# Nanobody mutations against a DUF3168 domain-containing protein

The target is a DUF3168 domain-containing protein from Burkholderiales.

Target sequence: MSVKVIRALLVANRAATDVVPADRIVAGVVPAESALPALSITHISTVPVGALDAAAEFSLVRSRVQVTIIAKDYPGVKSLADIVRRACNFERGLIAGVDVASVMRDTVGPDYQDQAGIHFGSVDFMVTYHEQN

Starting nanobody, numbered sequentially along the chain: QVQLQESGGGLVQPGGSLRLSCAASGSILSIWAMGWYRQAPGKQREQVATIRGDGTTNYADSVKGRFTISRDNAKNTVYLQMNSLKPEDTAVYYCNALYWTRGHRLDPSWGQGTQVTVSS

In silico complex, binder last:
């Protein structure tokens, strides 16, 4: 649910797809053979927020979704983190068939550099949306 | 958690050869990169050689032409063939891996190190 929301926002954003082709914006793990840069989108947790109507046909839930950024250098990680934030933050509406109340950036993760020349970091989002009961 | 187990270190005469091995085990979805780093007494840890899943390798200038990194993906194992060893190669050699956990996090892991001593 929440992962496809974030993926849809990233794939629809020209600034993002100019840097990371849609086939390297993936739900789940990025294959070890993938070209860089690449984006991985994973679900971390979901908590209930509340019911939206008296019939309780839908529940309001909030998911933490992590976008892992993998790039060839440090400027690439920082540039993509900004692109990812701008593509997703403050978004709402019907996205990938999901009724989204909000997408809010929560955390920018620490930057890591493997001395194999791979740089990675993360941006977390809180996605609040309606889930059918 | 991922565990890295190094082997193959030891004492060797200048001009000799050693082959280091490092096997990765634990809850691993995939390994993106593996490598060898070394630290001599009183010095900072430095990269020696790395290998990605696509076969791309990188070597420190001080070891090019003498050391070869290779990988057996089926065994999640990386090797370092060290030829024409010099006293300057004396160090503790550490294995490193960058991997996806089963929790879908991309994390580095380090081995405990293996001593290589090149003594005339």
């Amino acid at each position: 649910m929440s992962v496809k929301v974030i993926r849809a926002l990233l794939v629809a954003n020209r600034a993002a797809t100019d840097v990371v082709p849609a086939d390297r914006i993936v739900a789940g793990v990025v294959p070890a053979e993938s070209a860089l840069p690449a984006l991985s989108i994973t679900h971390i947790s979901t908590v209930p927020v509340g019911a939206l109507d008296a019939a309780a046909e839908f529940s309001l839930v909030r998911s933490r979704v992590q976008v892992t950024i993998i790039a060839k250098d440090y400027p690439g990680v920082k540039s993509l983190a900004d692109i990812v934030r701008r593509a997703c933050n403050f978004e709402r509406g019907l996205i990938a068939g999901v009724d989204v109340a909000s997408v809010m950036r929560d955390t920018v993760g620490p930057d890591y550099q493997d001395q194999a020349g791979i740089h990675f970091g993360s941006v977390d989002f809180m996605v609040t949306y309606h889930e059918q009961n | 958690q991922v565990q890295l187990q190094e082997s193959g270190g030891g004492l060797v005469q200048p001009g000799g050869s050693l082959r280091l091995s490092c096997a990765a085990s634990g809850s691993i979805l995939s390994i993106w990169a593996m490598g060898w780093y070394r630290q001599a007494p009183g010095k900072q840890r430095e990269q020696v050689a790395t290998i990605r899943g696509d076969g791309t390798t990188n070597y420190a200038d001080s070891v090019k032409g003498r050391f070869t990194i290779s990988r057996d993906n089926a065994k999640n194992t990386v090797y370092l063939q060290m030829n024409s060893l010099k006293p300057e190669d004396t160090a503790v050699y550490y294995c490193n891996a960058l991997y996806w956990t089963r929790g879908h996090r991309l994390d580095p892991s380090w081995g405990q190190g293996t001593q290589v001593t090149v003594s005339s």

All structures and binding outcomes here are predictions from modeled interfaces, not measurements.

Round 1. The CDR3 mutations L98F, R105D and L106I together come out behind the starting design in the prediction. In the starting nanobody, L98 rests on target I118 and F120, L106 lies against target I70 and F120, and R105 only grazes target Q66. The variant cannot be placed reliably on the target. Reshaping both leucines may spoil their fit to this hydrophobic strand surface, but the charge reversal at 105 cannot be excluded as a cause. The starting design remains the current lead.

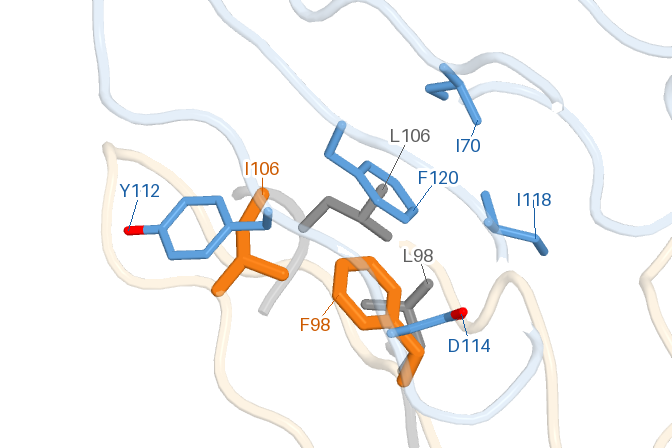
L98F and L106I near target I70, I118 and F120, with old side chains in gray, new ones in orange and target residues in blue. Here and below, any dashes link polar atoms that lie close in one sampled model; the text counts only contacts that most of the models share.

Round 2. Combining A33S in CDR1, R52N in CDR2 and L98F in CDR3 is predicted to be harmful. Binder R52 and L98 both lean on target I118 in the current lead, while A33 brushes target A116 and I118. All of the mutations thus alter the surroundings of one nonpolar side chain. The model finds no dependable binding arrangement, so their effects cannot be separated, and none is kept.

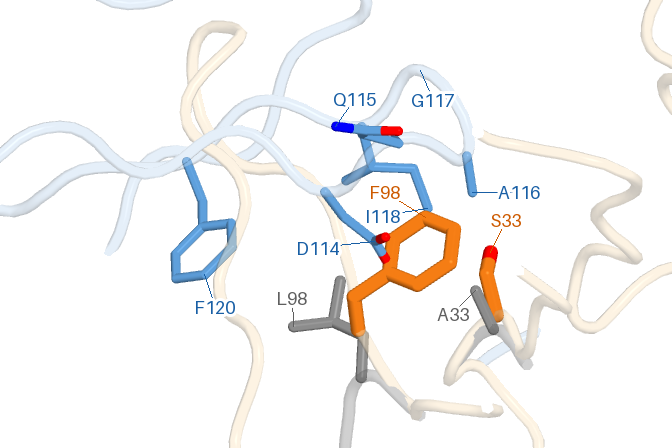
L98F and A33S, overlaid on the earlier design's pose, beside target A116, I118 and F120.

Round 3. With W32F, L98I and T101D, the nanobody is less likely to bind, by the model. Binder W32 in CDR1 covers target V30, P31, A32, L36, I70 and I118, and hydrogen bonds to the V30 backbone. Phenylalanine is smaller and has no ring NH to donate that bond. Isoleucine moves the branch point of binder residue 98 closer to the backbone, and T101 in CDR3 has no lasting target contact to lose. The variant's placement is too uncertain to show which change matters, and the current lead stands.

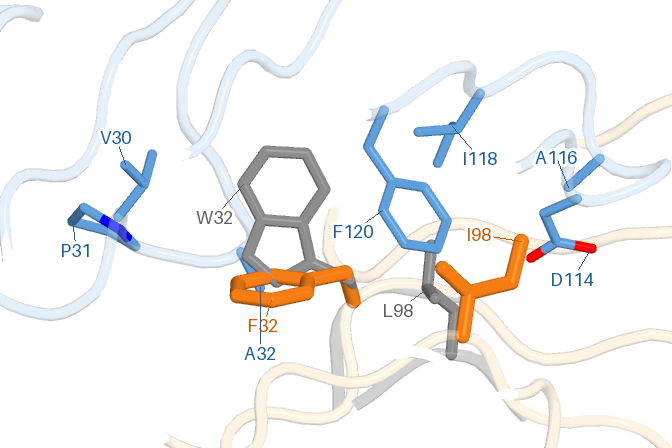
W32F and L98I, superimposed on the earlier design's pose, with target V30, P31, A32, I118 and F120.

Round 4. The variant carrying I31L, R52N and L98V is expected to be a weaker binder. Binder I31 in CDR1 makes only glancing contact with target A32, whereas the other mutations shorten side chains that meet target I118. No reliable complex emerges. R52N also appears in round 2, which makes it a suspect, but it has company both times. The set is discarded.

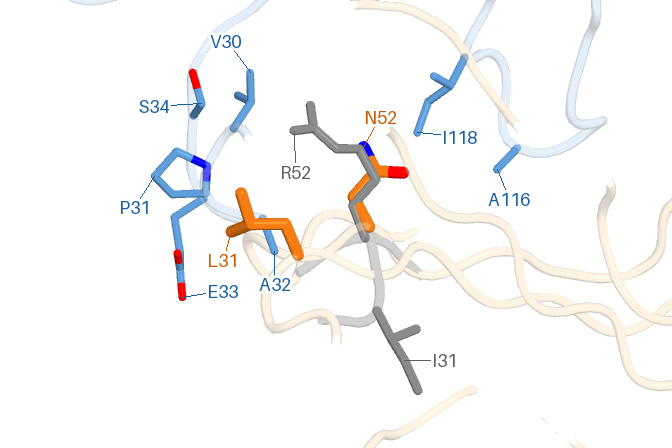
R52N and I31L, laid onto the earlier design's pose, near target A32, E33 and I118.

Round 5. W32M, T50W and P108R together come out far ahead in the prediction. Binder M32 touches target A32 and I70, giving up the tryptophan's hydrogen bond and much of its coverage. W50 in CDR2 sits on target A116, as threonine does, but offers a much broader face. At the end of CDR3, P108 has no stable contact, whereas R108 lies against target Y112 and hydrogen bonds to the Q113 backbone. Binder L29 also comes into contact with target V29. The gain may reflect a better grip on the target loop running from Y112 to G117, though this round cannot apportion the credit. The variant becomes the current lead.

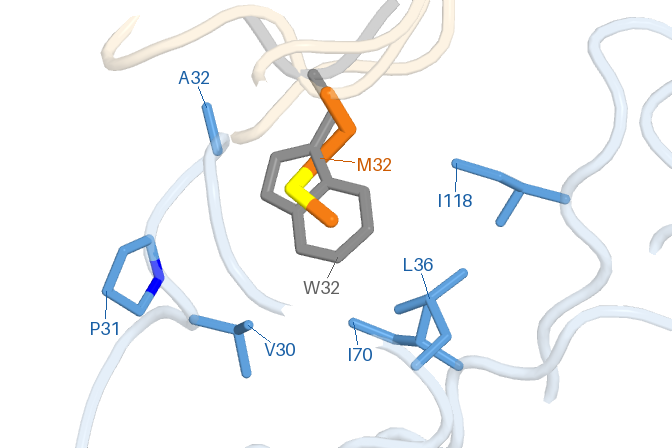
W32M among target V30, P31, A32, L36, I70 and I118.

Round 6. The set L29I, R52T and L106Y is predicted to be very harmful. In the current lead, binder L29 of CDR1 meets target V29, R52 hydrogen bonds to the target G117 backbone while resting on I118, and L106 spans target T68, I70 and F120. Threonine is probably too short to replace the arginine, and tyrosine adds bulk at a hydrophobic contact. Without a trustworthy model of the complex, these remain possibilities, and the mutations are dropped.

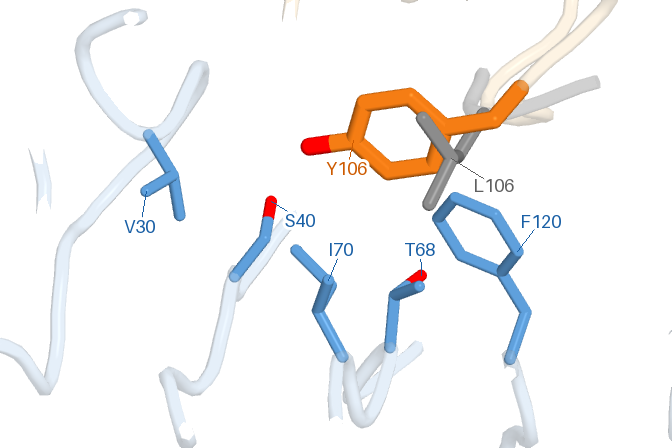
L106Y beside target T68, I70 and F120.

Round 7. D54E in CDR2 comes out behind in the prediction. Both the aspartate and the glutamate touch target E33, and the variant loses the more distant contact between binder R108 and target Y112. A longer acidic side chain may bring like charges closer together, although the contacts do not establish this. D54 is retained.

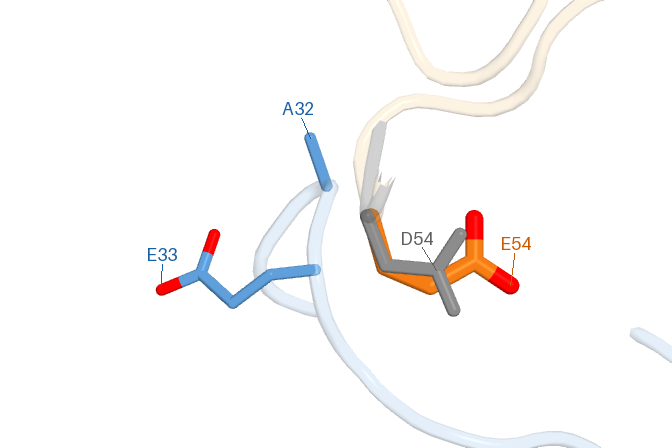
D54E next to target A32 and E33.

Round 8. R52K makes the nanobody much less likely to bind, by the model. Lysine keeps the positive charge, yet the variant has no well-defined position on the target. Binder R52 donates a hydrogen bond to the target G117 backbone and lies against I118, and its reach and flat guanidinium group therefore seem to matter more than charge alone. This reading also fits the earlier sets containing asparagine or threonine here. The arginine stays.

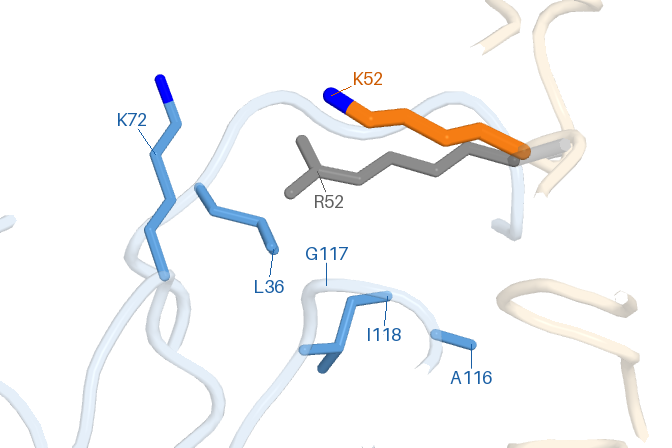
R52K, overlaid on the earlier design's pose, near target A116, G117 and I118.

Round 9. L106Y on its own is expected to give a much weaker binder. The tyrosine keeps contact with target I70 and F120 but leaves T68, and its backbone hydrogen bonds to target Y112. Binder Q47 gains a hydrogen bond to the target Q115 backbone, and binder R108 forms a salt bridge with target D114. Meanwhile, binder M32 leaves target A32, L98 leaves target I118, and W100 loses its hydrogen bond to the target V30 backbone. The larger ring appears to shift the nanobody, and the new polar contacts do not compensate. L106 is kept.

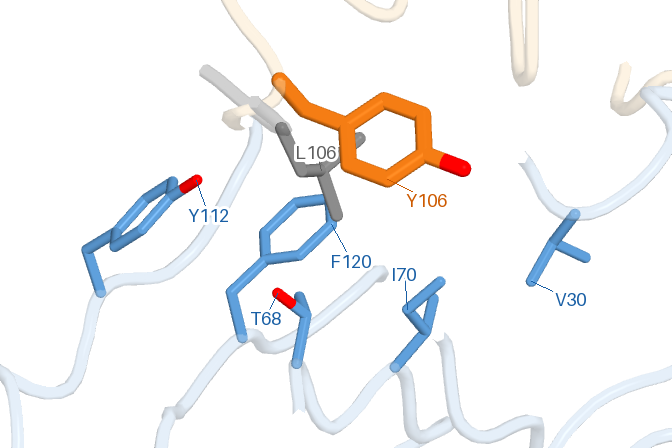
L106Y with target T68, I70, Y112 and F120.

Round 10. G53A in CDR2 is predicted to be harmless, with no clear benefit. The added methyl group turns a marginal approach to target A32 and E33 into direct contact. Binder L98 and R108 pick up target Q115, and R108 gains a hydrogen bond to target Q113. However, binder M32 loses target A32, Y37 loses target Q115 and R108 loses target Y112. These exchanges seem to cancel, and the current lead keeps its glycine.

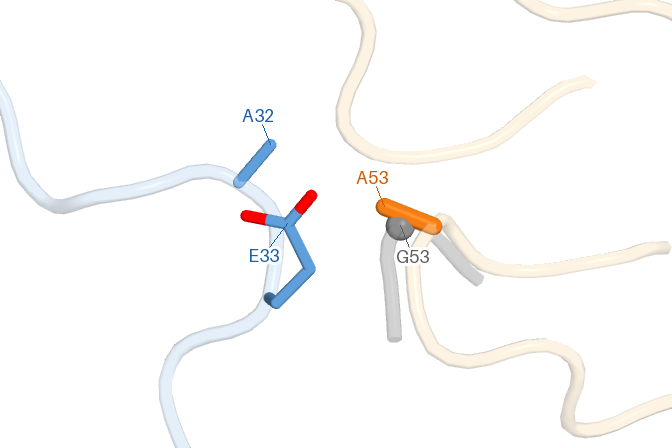
G53A beside target A32 and E33.

Round 11. H104R in CDR3 comes out ahead in the prediction. Arginine rests on target V29 as histidine does, so the local contact does not explain the gain. Elsewhere, binder A33 settles onto target A116 and I118, and framework residue Y37 hydrogen bonds to the target D114 backbone, while Y37 loses its packing with target Q115 and R52 with target I118. The benefit may come from this small reseating of the interface. H104R joins the current lead.

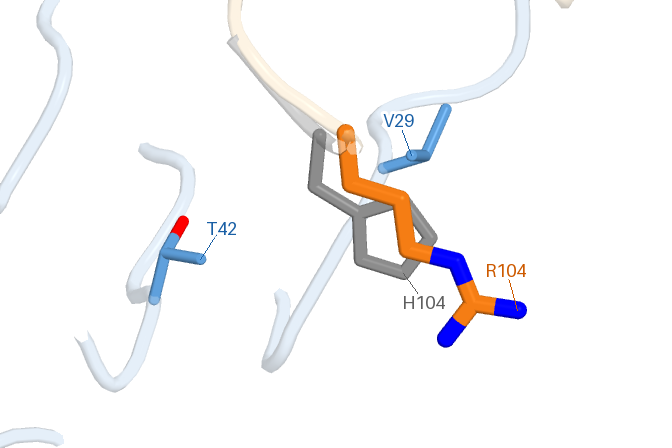
H104R near target V29 and T42.

Round 12. W50T, which restores the starting residue, is predicted to be strongly harmful. Tryptophan covers target A116 and G117, whereas threonine reaches only A116. Binder N96 loses its hydrogen bond and packing with target Q115, and Y37 loses its bond to the target D114 backbone, although the Y37 and R52 contacts lost in round 11 return. Alanine and glycine leave the target backbone exposed, and a broad ring probably suits that surface. The reversion suggests that T50W contributes to the gain in round 5, and W50 remains.

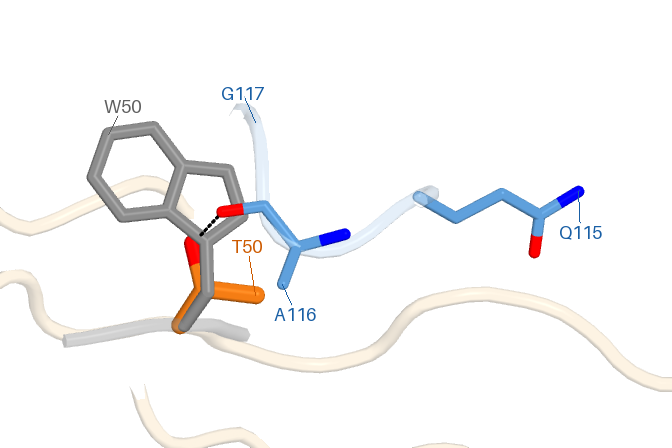
W50T against target Q115, A116 and G117.

Round 13. With L98V alone, the nanobody is expected to be a much stronger binder. Valine touches the same target residues as leucine, namely Q115, I118 and F120, and binder framework residue W110 gains a hydrogen bond to target Q115. The shorter side chain may let the surfaces settle closer while preserving the hydrophobic contact. The same mutation is part of the unfavorable set in round 4, so either its companions or the earlier background probably masks its value there. This variant becomes the current lead.

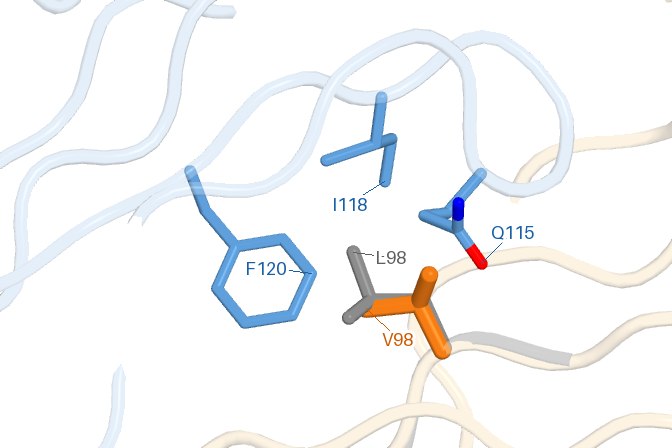
L98V among target Q115, I118 and F120.

Round 14. R108Y falls far behind in the prediction. Binder R108 now lies along target Y112, Q115 and F120, and with tyrosine the model cannot settle on a bound arrangement. Arginine's flexible chain and positive tip may suit this mix of aromatic and polar groups better than a rigid, neutral ring does. The current lead is unchanged.

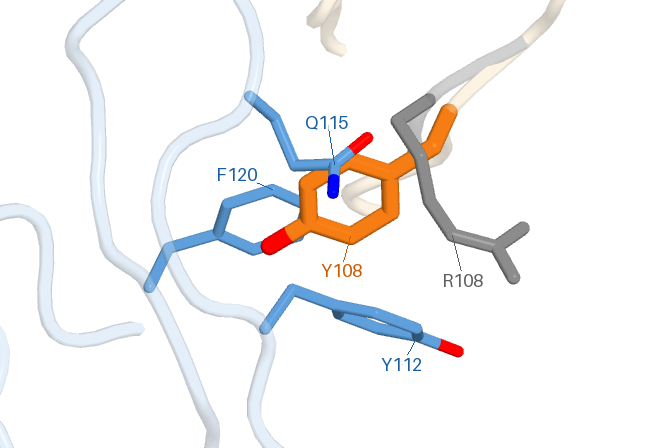
R108Y, laid onto the earlier design's pose, with target Y112, Q115 and F120.

Round 15. L106I by itself leaves the nanobody less likely to bind, by the model. Isoleucine retains the contacts with target T68, I70 and F120, and binder M32 gains target I118. However, binder Y37 loses its hydrogen bonds to target D114 and the A116 backbone, and engages Q115 instead. Together with the tyrosine result, this suggests that the shape of residue 106 influences how the rest of the nanobody sits. Leucine is retained.

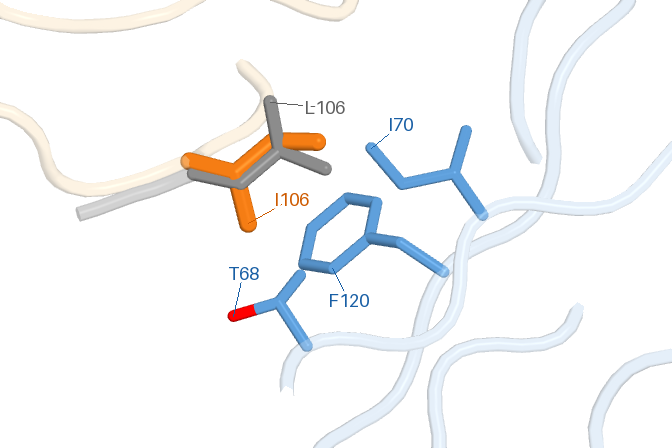
L106I against target T68, I70 and F120.

Round 16. D107S in CDR3 comes out about level in the prediction. Aspartate and serine each only skim target F120, so the charge at this binder position seems to contribute little. The mutation is not carried forward.

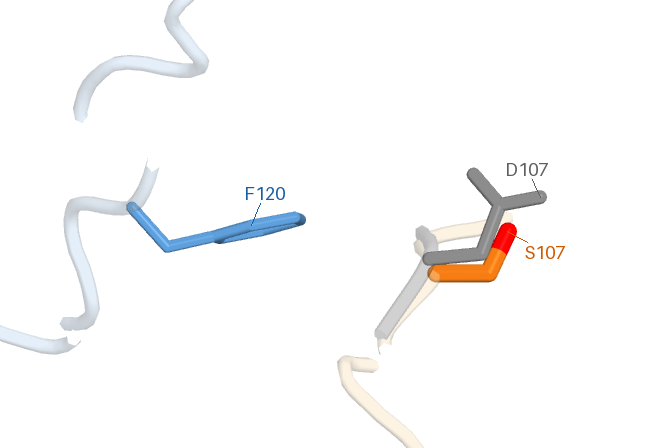
D107S near target F120.

Round 17. W50V is expected to yield a far weaker binder. It removes the ring that covers target A116 and G117, and the variant cannot be docked with any certainty. Valine is about the size of threonine but nonpolar, so the shared outcome suggests that position 50 needs surface area as well as hydrophobic character. Tryptophan stays.

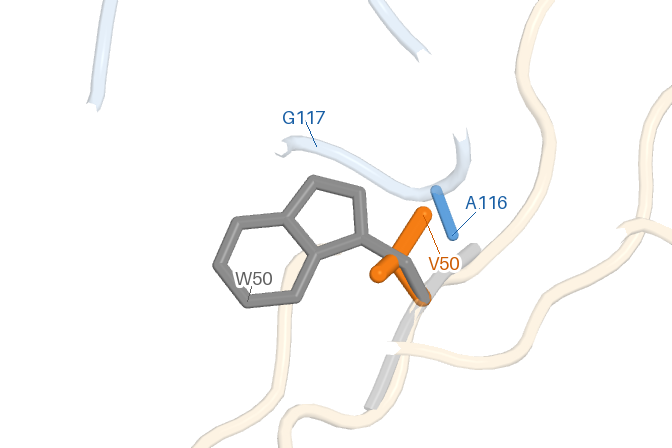
W50V, superimposed on the earlier design's pose, beside target A116 and G117.

The best design overall is the one from round 13, carrying W32M, T50W, L98V, H104R and P108R. It comes out far ahead of the starting nanobody in the prediction, and its interface is modeled with confidence.

Final sequence: QVQLQESGGGLVQPGGSLRLSCAASGSILSIMAMGWYRQAPGKQREQVAWIRGDGTTNYADSVKGRFTISRDNAKNTVYLQMNSLKPEDTAVYYCNAVYWTRGRRLDRSWGQGTQVTVSS

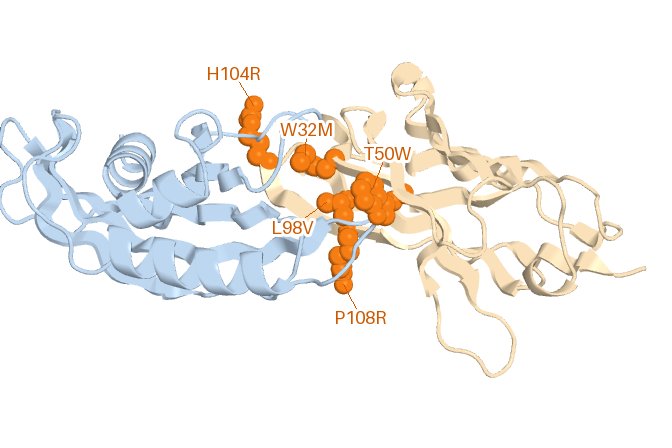
The whole final complex, with the target in pale blue, the binder in pale orange and side chains that differ from the start as orange spheres.

The predictions favor a binder that fits the target's strand surface at T68, I70, I118 and F120 while gripping the neighboring Y112 to G117 loop. The strands suit closely fitted aliphatic side chains, with valine at binder position 98 and leucine at 106. The loop suits a broad aromatic ring at binder position 50 and arginines at 52 and 108, supported by hydrogen bonds from binder Y37, Q47, N96 and W110 to target D114 through A116. On the other side, binder L29, M32, W100 and R104 cover the target's V29 to A32 stretch. Arginine is preferred to histidine at 104, while the individual roles of the others are untested.

The model disfavors small side chains at binder position 50, lysine at 52, tyrosine at 108, tyrosine or isoleucine at 106, and a longer acid at 54 beside target E33. It tolerates alanine at 53 and serine at 107 without gain. Similar chemistry is no guarantee of a similar predicted outcome, so even conservative mutations are best judged by their effect on the whole interface.